# Editing a nanobody against ribosomal protein L18e

The target was 50S ribosomal protein L18e from a Candidatus Bathyarchaeota archaeon: MSRSPELRSRAARKVLLAVEESAKHSRFWKSVEEILSKSRSRRAEVNIGKIARLTKPGDKIVVPGKVLGGGSIKHAVTVAALSFSSTALNKLRAAGCNVMQIDEFAKVEPKGSGVKIIV

The starting binder was a 119-residue nanobody: QVQLVESGGGLVQAGGSLRLSCTASGRTLDGYEMAWFRQAPGKEREFLATVSWYFGTTYYMDSVKGRFTISRDKGKNTVYLQMDSLKPEDTAVYYCTAGNLRNPRDRYWGQGTQVTVSS

Computed backbone of the complex, before any changes:
């Protein structure tokens, strides 16, 4: 039998499993889990410009979806997401931002203290 | 505090290779992201590559992808940049950085190591 159509979403399932584990011990990660679980077709698509407007230097954020390269940012934040466009990665790195996958970030901040969700 | 010391720079002919090292001291690098930047005379600092300390996940700028390899050795508290197929336009001071994922304002820089590629 051929493999399930879900092969292309294996990276997202890996992230969801890590978030589900963190959610057992964190209200923040429970909130992230709930957003990620509702609908894969409705995952967040957030441009850099929105991140810049909603953050201050030093903020840590989770985007439960994809970060896109529209707009600009000139201050350093930590941004965790399911994926990033090439343009978004370039702009975030040029601004001195930290950029990572959500499952990696869940190990860095297991409680999610002070972390914002941007959708 | 994190203190970073780069080494391995020098003079090399076009087409050659160098391996840069960056050794960290002062604390463990848990919760840090390591990166390499470079700055040629009269130009802005350019991001090259990064590795997450926790997962070993790497990202590269297109200008160096396929020629440069970032890696880390947790036992030696060291990050490396293997540079192959060097070109004169790779001539620059190369900087290692450590970004604090929990406090993005805390980014530490080494003093830099000169790489000169002759034709």
């Amino acid at each position: 039998m051929s493999r399930s159509p879900e092969l292309r979403s294996r990276a997202a399932r890996k992230v969801l499993l890590a978030v589900e584990e963190s959610a057992k011990h964190s209200r923040f990660w429970k909130s992230v889990e709930e957003i990620l679980s509702k609908s894969r077709s409705r995952r967040a698509e957030v441009n850099i410009g929105k991140i810049a407007r909603l953050t201050k230097p030093g903020d840590k954020i989770v985007v439960p979806g994809k970060v896109l390269g529209g707009g600009s940012i000139k201050h350093a934040v930590t941004v965790a997401a399911l994926s990033f466009s090439s343009t978004a990665l370039n702009k975030l790195r040029a601004a001195g931002c930290n950029v990572m996958q959500i499952d990696e970030f869940a190990k860095v901040e297991p409680k999610g203290s002070g972390v914002k969700i941007i959708v | 505090q994190v203190q970073l010391v780069e080494s391995g720079g020098g003079l090399v002919q076009a087409g050659g290779s160098l391996r840069l090292s960056c050794t960290a001291s002062g604390r463990t690098l848990d919760g840090y992201e390591m990166a390499w930047f470079r700055q040629a005379p009269g130009k802005e600092r350019e991001f090259l590559a990064t590795v997450s300390w926790y997962f070993g996940t790497t990202y590269y700028m297109d200008s160096v992808k396929g020629r440069f390899t970032i890696s880390r050795d947790k036992g030696k508290n060291t990050v490396y940049l293997q540079m192959d197929s060097l070109k004169p336009e790779d001539t620059a001071v190369y900087y290692c950085t450590a970004g604090n994922l929990r406090n993005p304002r805390d980014r530490y820089w080494g003093q830099g190591t000169q790489v000169t590629v002759s034709s």

Residues are numbered sequentially along each chain, without an antibody numbering scheme. At the outset, the binder's E33 in CDR1 formed a salt bridge with target R93, while CDR2 met a helix carrying target D103, E104 and K107. CDR3 lay against the target strands bearing T78 and N98, reaching as far as target P57 and E109.

All structures and binding outcomes here were computed, and none was measured. Each mutant was made from the running best, initially the starting binder, and compared with it. Its edits were carried forward only if it became the new running best.

## E33R, N100D and R107A

In our computational screen, E33R, N100D and R107A were predicted to weaken binding greatly. No reliable pose emerged. The edits put a like charge opposite target R93 and removed the CDR3 side chain that hydrogen-bonded to target N98, either of which could have been costly.

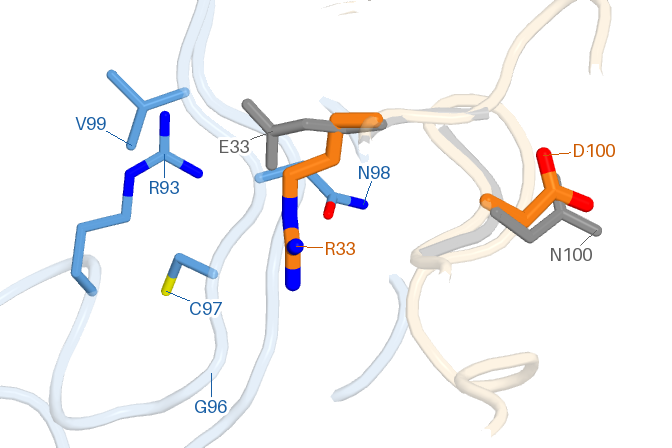
E33R and N100D overlaid on the earlier pose near target R93 and N98, with old side chains gray, new ones orange and target residues blue. Throughout, dashed lines are the polar contacts of just the one model drawn; some don't hold up in repeat predictions, and the text doesn't count them.

## E33Q, G99Q and N100L

The E33Q, G99Q and N100L changes seemed to hurt predicted binding. Binder Q33 traded the salt bridge for a hydrogen bond to the backbone of target V99. In CDR3, Q99 hydrogen-bonded to target R93 and G96, and L100 kept the backbone bond to target N98. Further along, however, the loop lost contact with target K60, perhaps outweighing the gains.

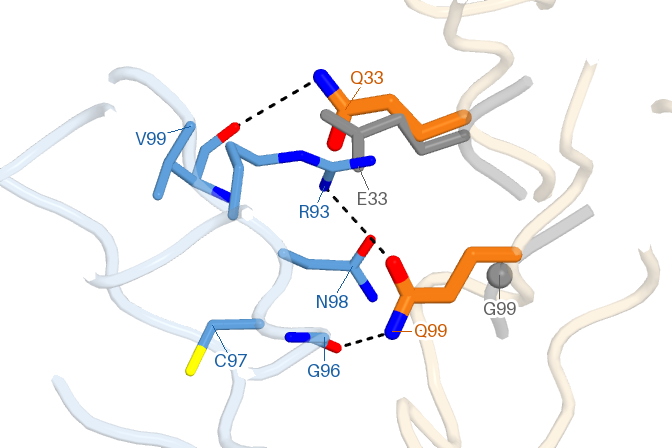
E33Q and G99Q beside target R93, G96 and V99.

## F55Y, P104L and R107L

With F55Y, P104L and R107L, modelled engagement with the target faded sharply. The binder could not be placed with confidence. Its P104 had nestled among target G58, A76, V77 and T78, where leucine may have fitted poorly, and L107 could not hydrogen-bond to target N98 as arginine had.

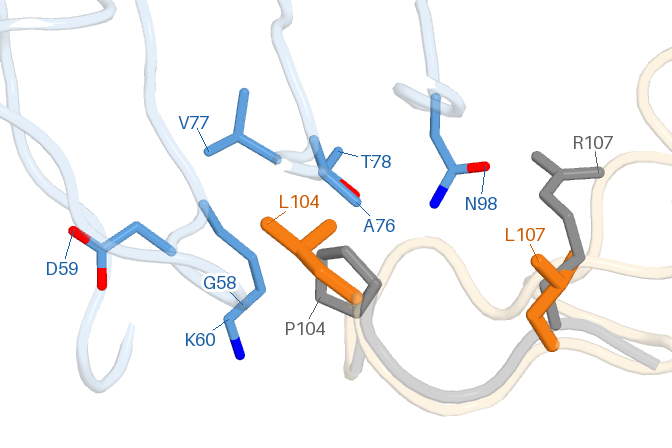
P104L and R107L overlaid on the earlier pose near target A76, T78 and N98.

## T50D, F55Y and G99Y

The T50D, F55Y and G99Y mutant showed greatly reduced predicted binding. Its pose was uncertain, leaving the cause open. Aspartate might have complemented target R93, against which binder T50 had rested, but it arrived with an added hydroxyl at 55 and a bulky ring in place of glycine.

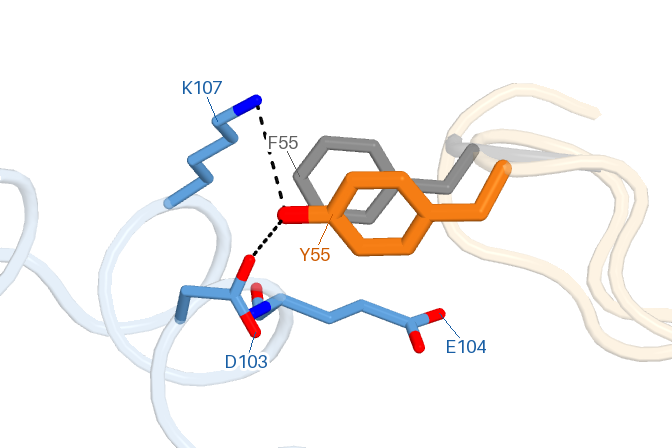
F55Y beside target D103, E104 and K107.

## E33L, F55R and R105W

In the screen, E33L, F55R and R105W were predicted to weaken binding severely. No dependable complex was obtained. Leucine could not pair with target R93, arginine brought positive charge near target K107, and tryptophan may have crowded the target's P57 loop.

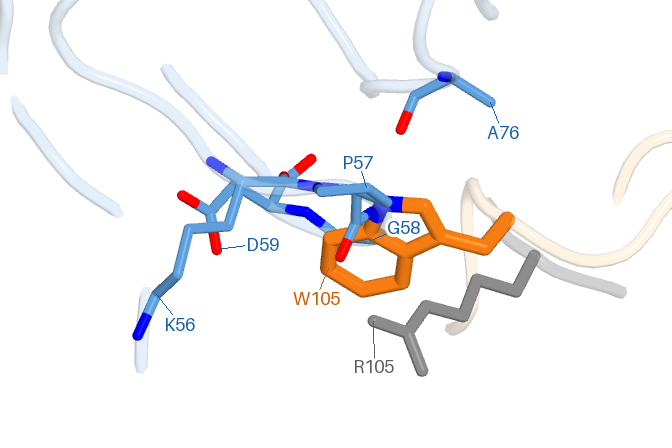
R105W overlaid on the earlier pose near target P57 and G58.

## S52R, Y54S and P104D

The S52R, Y54S and P104D changes appeared to harm modelled binding. The pose shifted. Binder R52 formed a salt bridge with target E104 but also approached the like-charged target R93, while binder S54 and F55 no longer rested on target K107. Binder D104 hydrogen-bonded to the backbone of target V77 and T78, yet the new polar contacts apparently did not repay the lost packing.

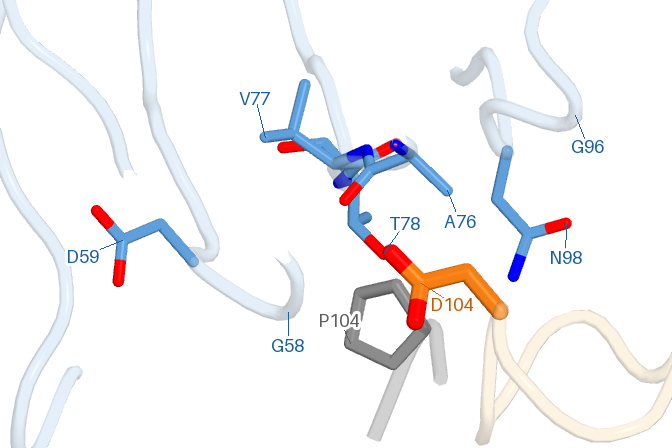
P104D beside target A76, V77 and T78.

## E33L, L101Y and R102Y

With E33L, L101Y and R102Y, predicted engagement fell steeply. The model settled on no clear pose. Besides removing the salt bridge to target R93, the edits put one large ring where leucine had fitted against target M100 and V108, and another where arginine had reached target E109.

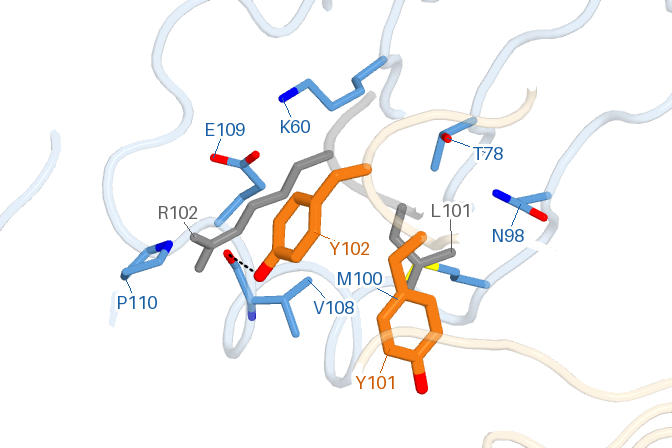
L101Y and R102Y near target M100, V108 and E109.

## E33Q, F55I and L101P

The E33Q, F55I and L101P mutant showed improved predicted binding and became the running best. Binder Q33 again bonded to the backbone of target V99, and I55 made no persistent contact. Binder P101 kept the backbone bond to target T78 and the packing on target N98 and M100, while neighbouring R102 gained a salt bridge with target E109. Proline may have steadied CDR3, although no edit was tested alone.

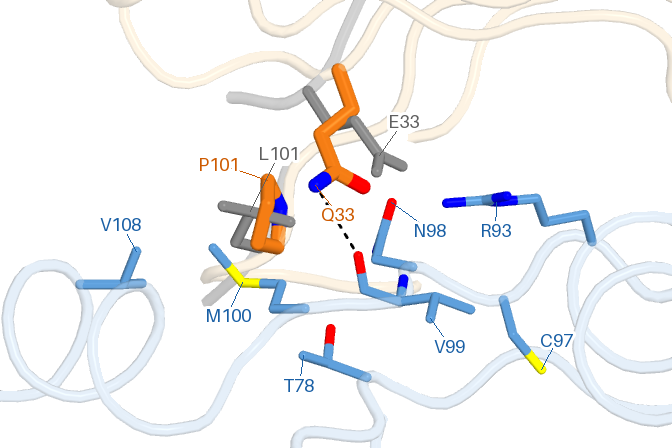
L101P and E33Q near target T78, R93, V99 and M100.

## Y59R, N100W and R102F

Computationally, Y59R, N100W and R102F were predicted to weaken binding drastically. No trustworthy pose remained. Binder Y59 had lain against target L89 and R93, an unpromising place for another positive charge. Phenylalanine at 102 also forfeited the salt bridge to target E109.

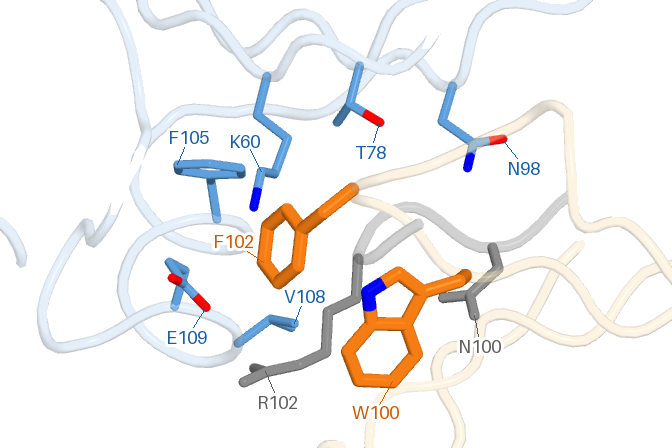
R102F and N100W near target N98, V108 and E109.

## R102I, R105M and R107Q

The R102I, R105M and R107Q changes seemed to help predicted binding greatly, and this mutant became the running best. Binder I102 kept only the packing on target V108, M105 lay against target P57 and G58, and Q107 merely grazed target G96. Hydrogen bonds and a salt bridge were lost, although packing appeared elsewhere, including binder F47 on target L89 and binder S52 on target E104. Shedding positive charge may have suited a target rich in lysine and arginine.

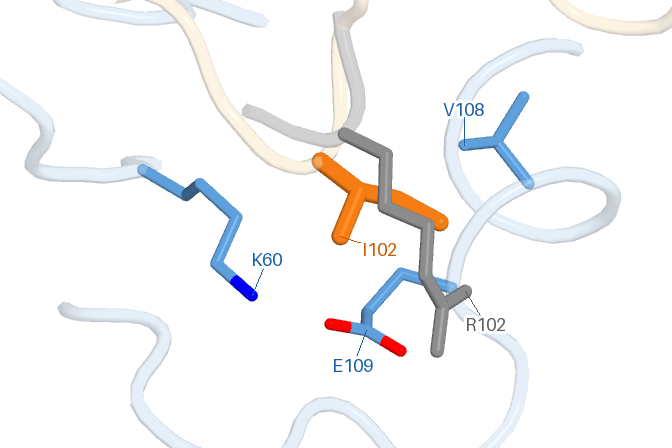
R102I beside target K60, V108 and E109.

## Q33E, I55F and I102R

With Q33E, I55F and I102R, all returns to starting residues, modelled engagement faded. Binder E33 recovered its salt bridge with target R93, and R102 its bonds to target K60 and V108. In the running best, however, I55 had come to lie on target D103, E104 and K107. Its replacement made no lasting contact, and binder W53 and Y54 lost their backbone bonds to target E104, suggesting that the cost lay in CDR2.

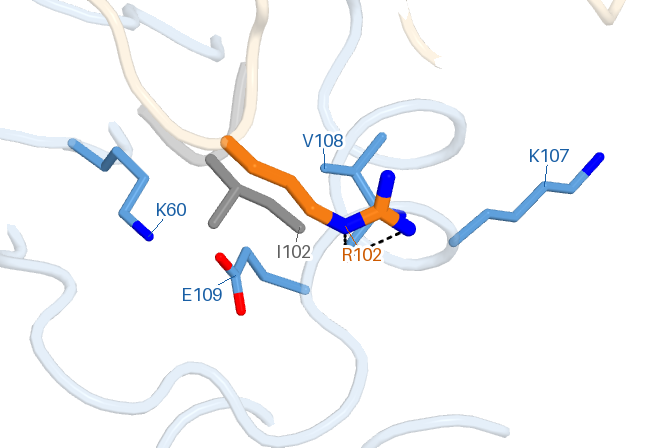
I102R beside target K60, V108 and E109.

## I55H, M105W and Q107Y

The I55H, M105W and Q107Y mutant showed much poorer predicted binding. Its placement was unresolved. Histidine replaced an aliphatic contact with the target's E104 helix, and the rings added to CDR3 may have been too bulky beside target P57 and G96.

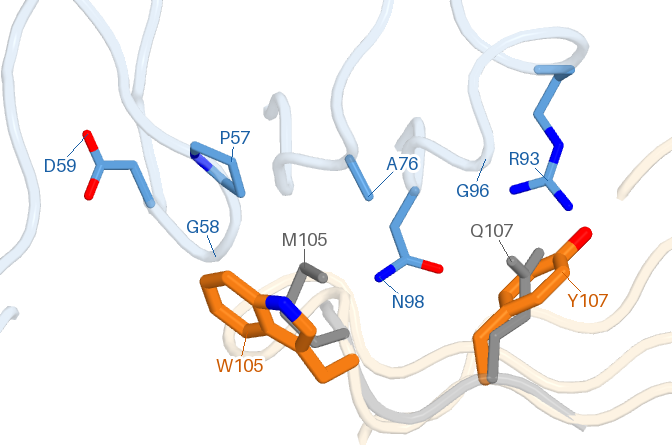
M105W and Q107Y overlaid on the earlier pose near target P57, G58 and G96.

## S52K, G99E and I102L

In our screen, S52K, G99E and I102L were predicted to weaken binding substantially. Without a convincing pose, the cause could only be inferred. Leucine was a conservative substitution, whereas lysine displaced a small hydrogen-bonding partner of target E104 and glutamate added bulk and charge beside target N98.

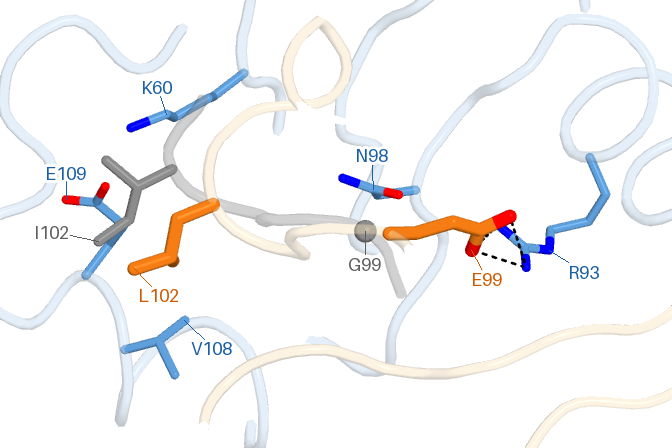
I102L and G99E near target R93, N98 and V108.

## G31P, S52L and Y54I

The G31P, S52L and Y54I changes seemed to hurt computed binding. Binder P31 made no stable contact. Binder L52 packed against target M100 and E104 but lacked serine's hydrogen bond, and I54 only brushed target V108, where tyrosine had covered target E104, K107 and V108. Binder W53 also lost its bond to target E104, so a looser CDR2 was the likely cause.

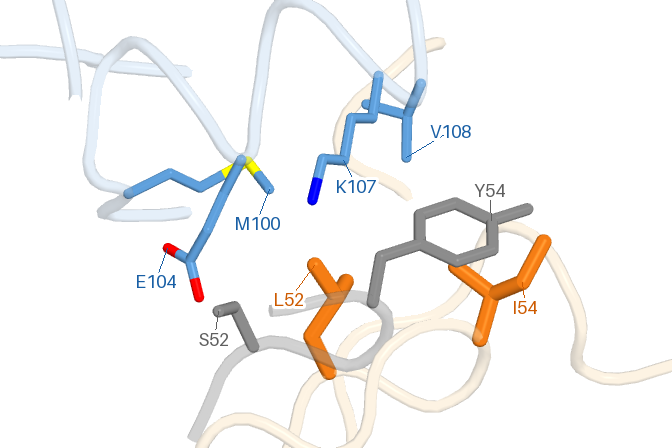
S52L and Y54I near target M100, E104, K107 and V108.

## I55F, G99Q and P101L

With I55F, G99Q and P101L, predicted engagement dropped sharply. Binder Q99 again bonded to target R93 and G96, but F55 lacked isoleucine's contact with target D103 and its backbone bond to target E104. Binder L101 stayed on target M100 while leaving V108. As with the previous I55F mutant, binder W53 lost its bond to target E104, suggesting that phenylalanine seated CDR2 less well.

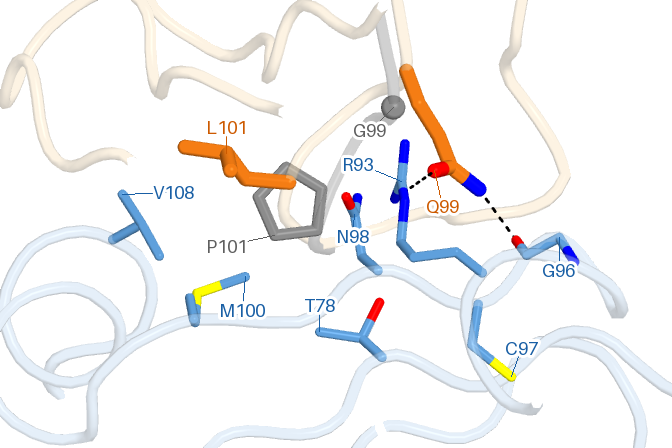
P101L and G99Q near target R93, G96, M100 and V108.

## N100Y, P104S and Q107Y

The N100Y, P104S and Q107Y mutant showed far weaker modelled binding. No credible pose was found. Serine removed the proline ring that had fitted against target A76 and V77, and the tyrosines may have crowded CDR3 near target G96 and N98.

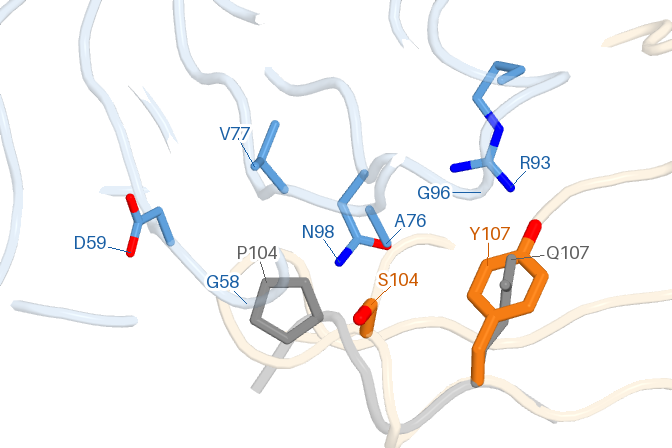
P104S and Q107Y overlaid on the earlier pose near target A76, V77 and G96.

## G31T, Y54F and P101D

The screen predicted that G31T, Y54F and P101D would weaken binding greatly. The binder's position was indeterminate. Y54F kept the aromatic ring and G31T lay at the interface's edge, so the likeliest liability was aspartate against the nonpolar target M100 and V108.

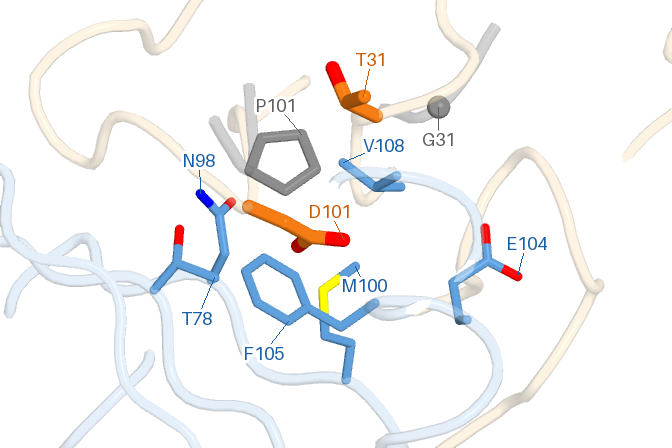
P101D and G31T overlaid on the earlier pose near target T78, M100 and V108.

## S52K, W53E and I55R

The S52K, W53E and I55R changes appeared to damage predicted binding severely. No firm pose resulted. Target D103 and E104 might seem to invite basic partners, but CDR2 had held them through close packing and uncharged hydrogen bonds, which long charged side chains probably disrupted.

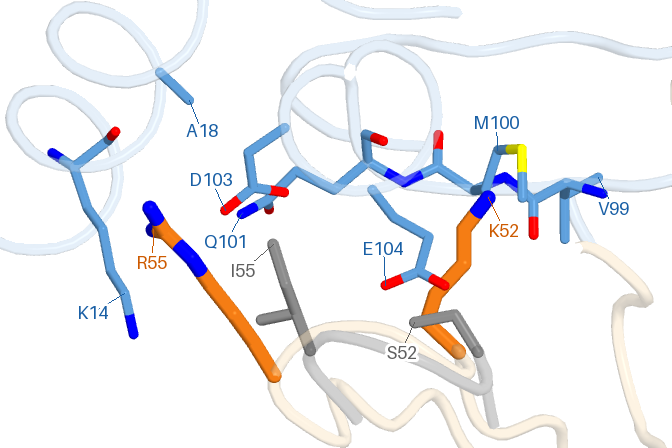
I55R and S52K overlaid on the earlier pose near target K14, D103 and E104.

## Q33E, P101I and I102R

With Q33E, P101I and I102R, predicted engagement intensified, and this mutant became the running best. Binder E33 regained the salt bridge with target R93 while keeping the bond to the backbone of target V99. Binder I101 added target F105 to its packing on target M100 and V108, and R102 bonded to the backbone of target V108 and lay against E109. Q33E and I102R had fared worse alongside I55F, so their value probably depended on retaining I55, gaining I101, or both.

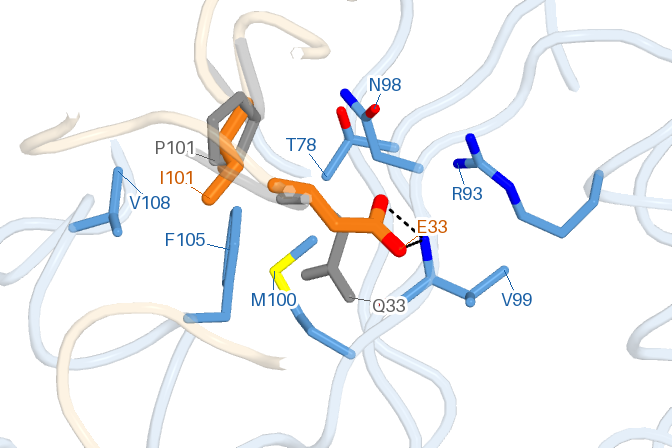
P101I and Q33E near target R93, V99, M100 and F105.

## What the target wants from a binder

That last mutant was the overall best: QVQLVESGGGLVQAGGSLRLSCTASGRTLDGYEMAWFRQAPGKEREFLATVSWYIGTTYYMDSVKGRFTISRDKGKNTVYLQMDSLKPEDTAVYYCTAGNIRNPMDQYWGQGTQVTVSS

It differed from the start by F55I, L101I, R105M and R107Q, and was predicted to bind far better, with a confidently modelled interface.

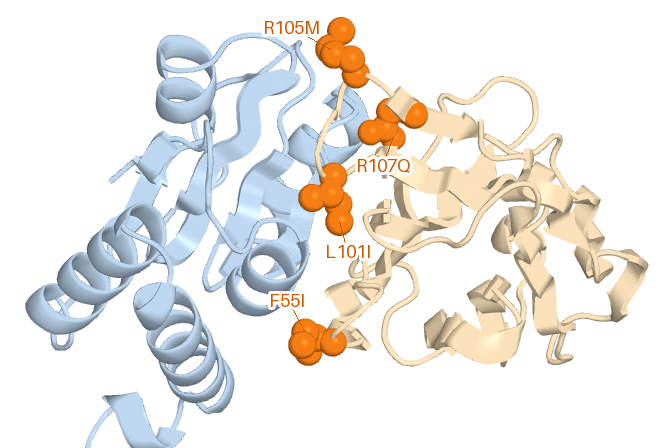
The final complex, with the target pale blue, the binder pale orange and side chains differing from the start as orange spheres.

Because edits always came in groups, each positional preference remains an inference. The predictions favored glutamate at binder position 33 opposite target R93, with glutamine also workable, and retained the binder's F47, Y59 and M61 around target L89. In CDR2 they favored a small hydrogen-bonding serine at 52, tyrosine at 54 and isoleucine at 55, with the binder's backbone at 53 to 55 bonding to target E104.

In CDR3 they favored glycine at 99, asparagine at 100 bonding through its backbone to target N98, and a nonpolar, nonaromatic residue at 101, isoleucine in the best design, against target M100, F105 and V108. Binder position 102 accepted arginine or isoleucine, and proline at 104 fitted the surface around target A76. Methionine at 105 and glutamine at 107 were preferred to the original arginines.

The predictions disfavored new aromatic bulk in CDR3, added charges in CDR2 or at 101, extra positive charge near target R93, and replacement of binder G99 or P104. Above all, new polar contacts rarely seemed to compensate for loosening the fit of CDR2 against the target's E104 helix.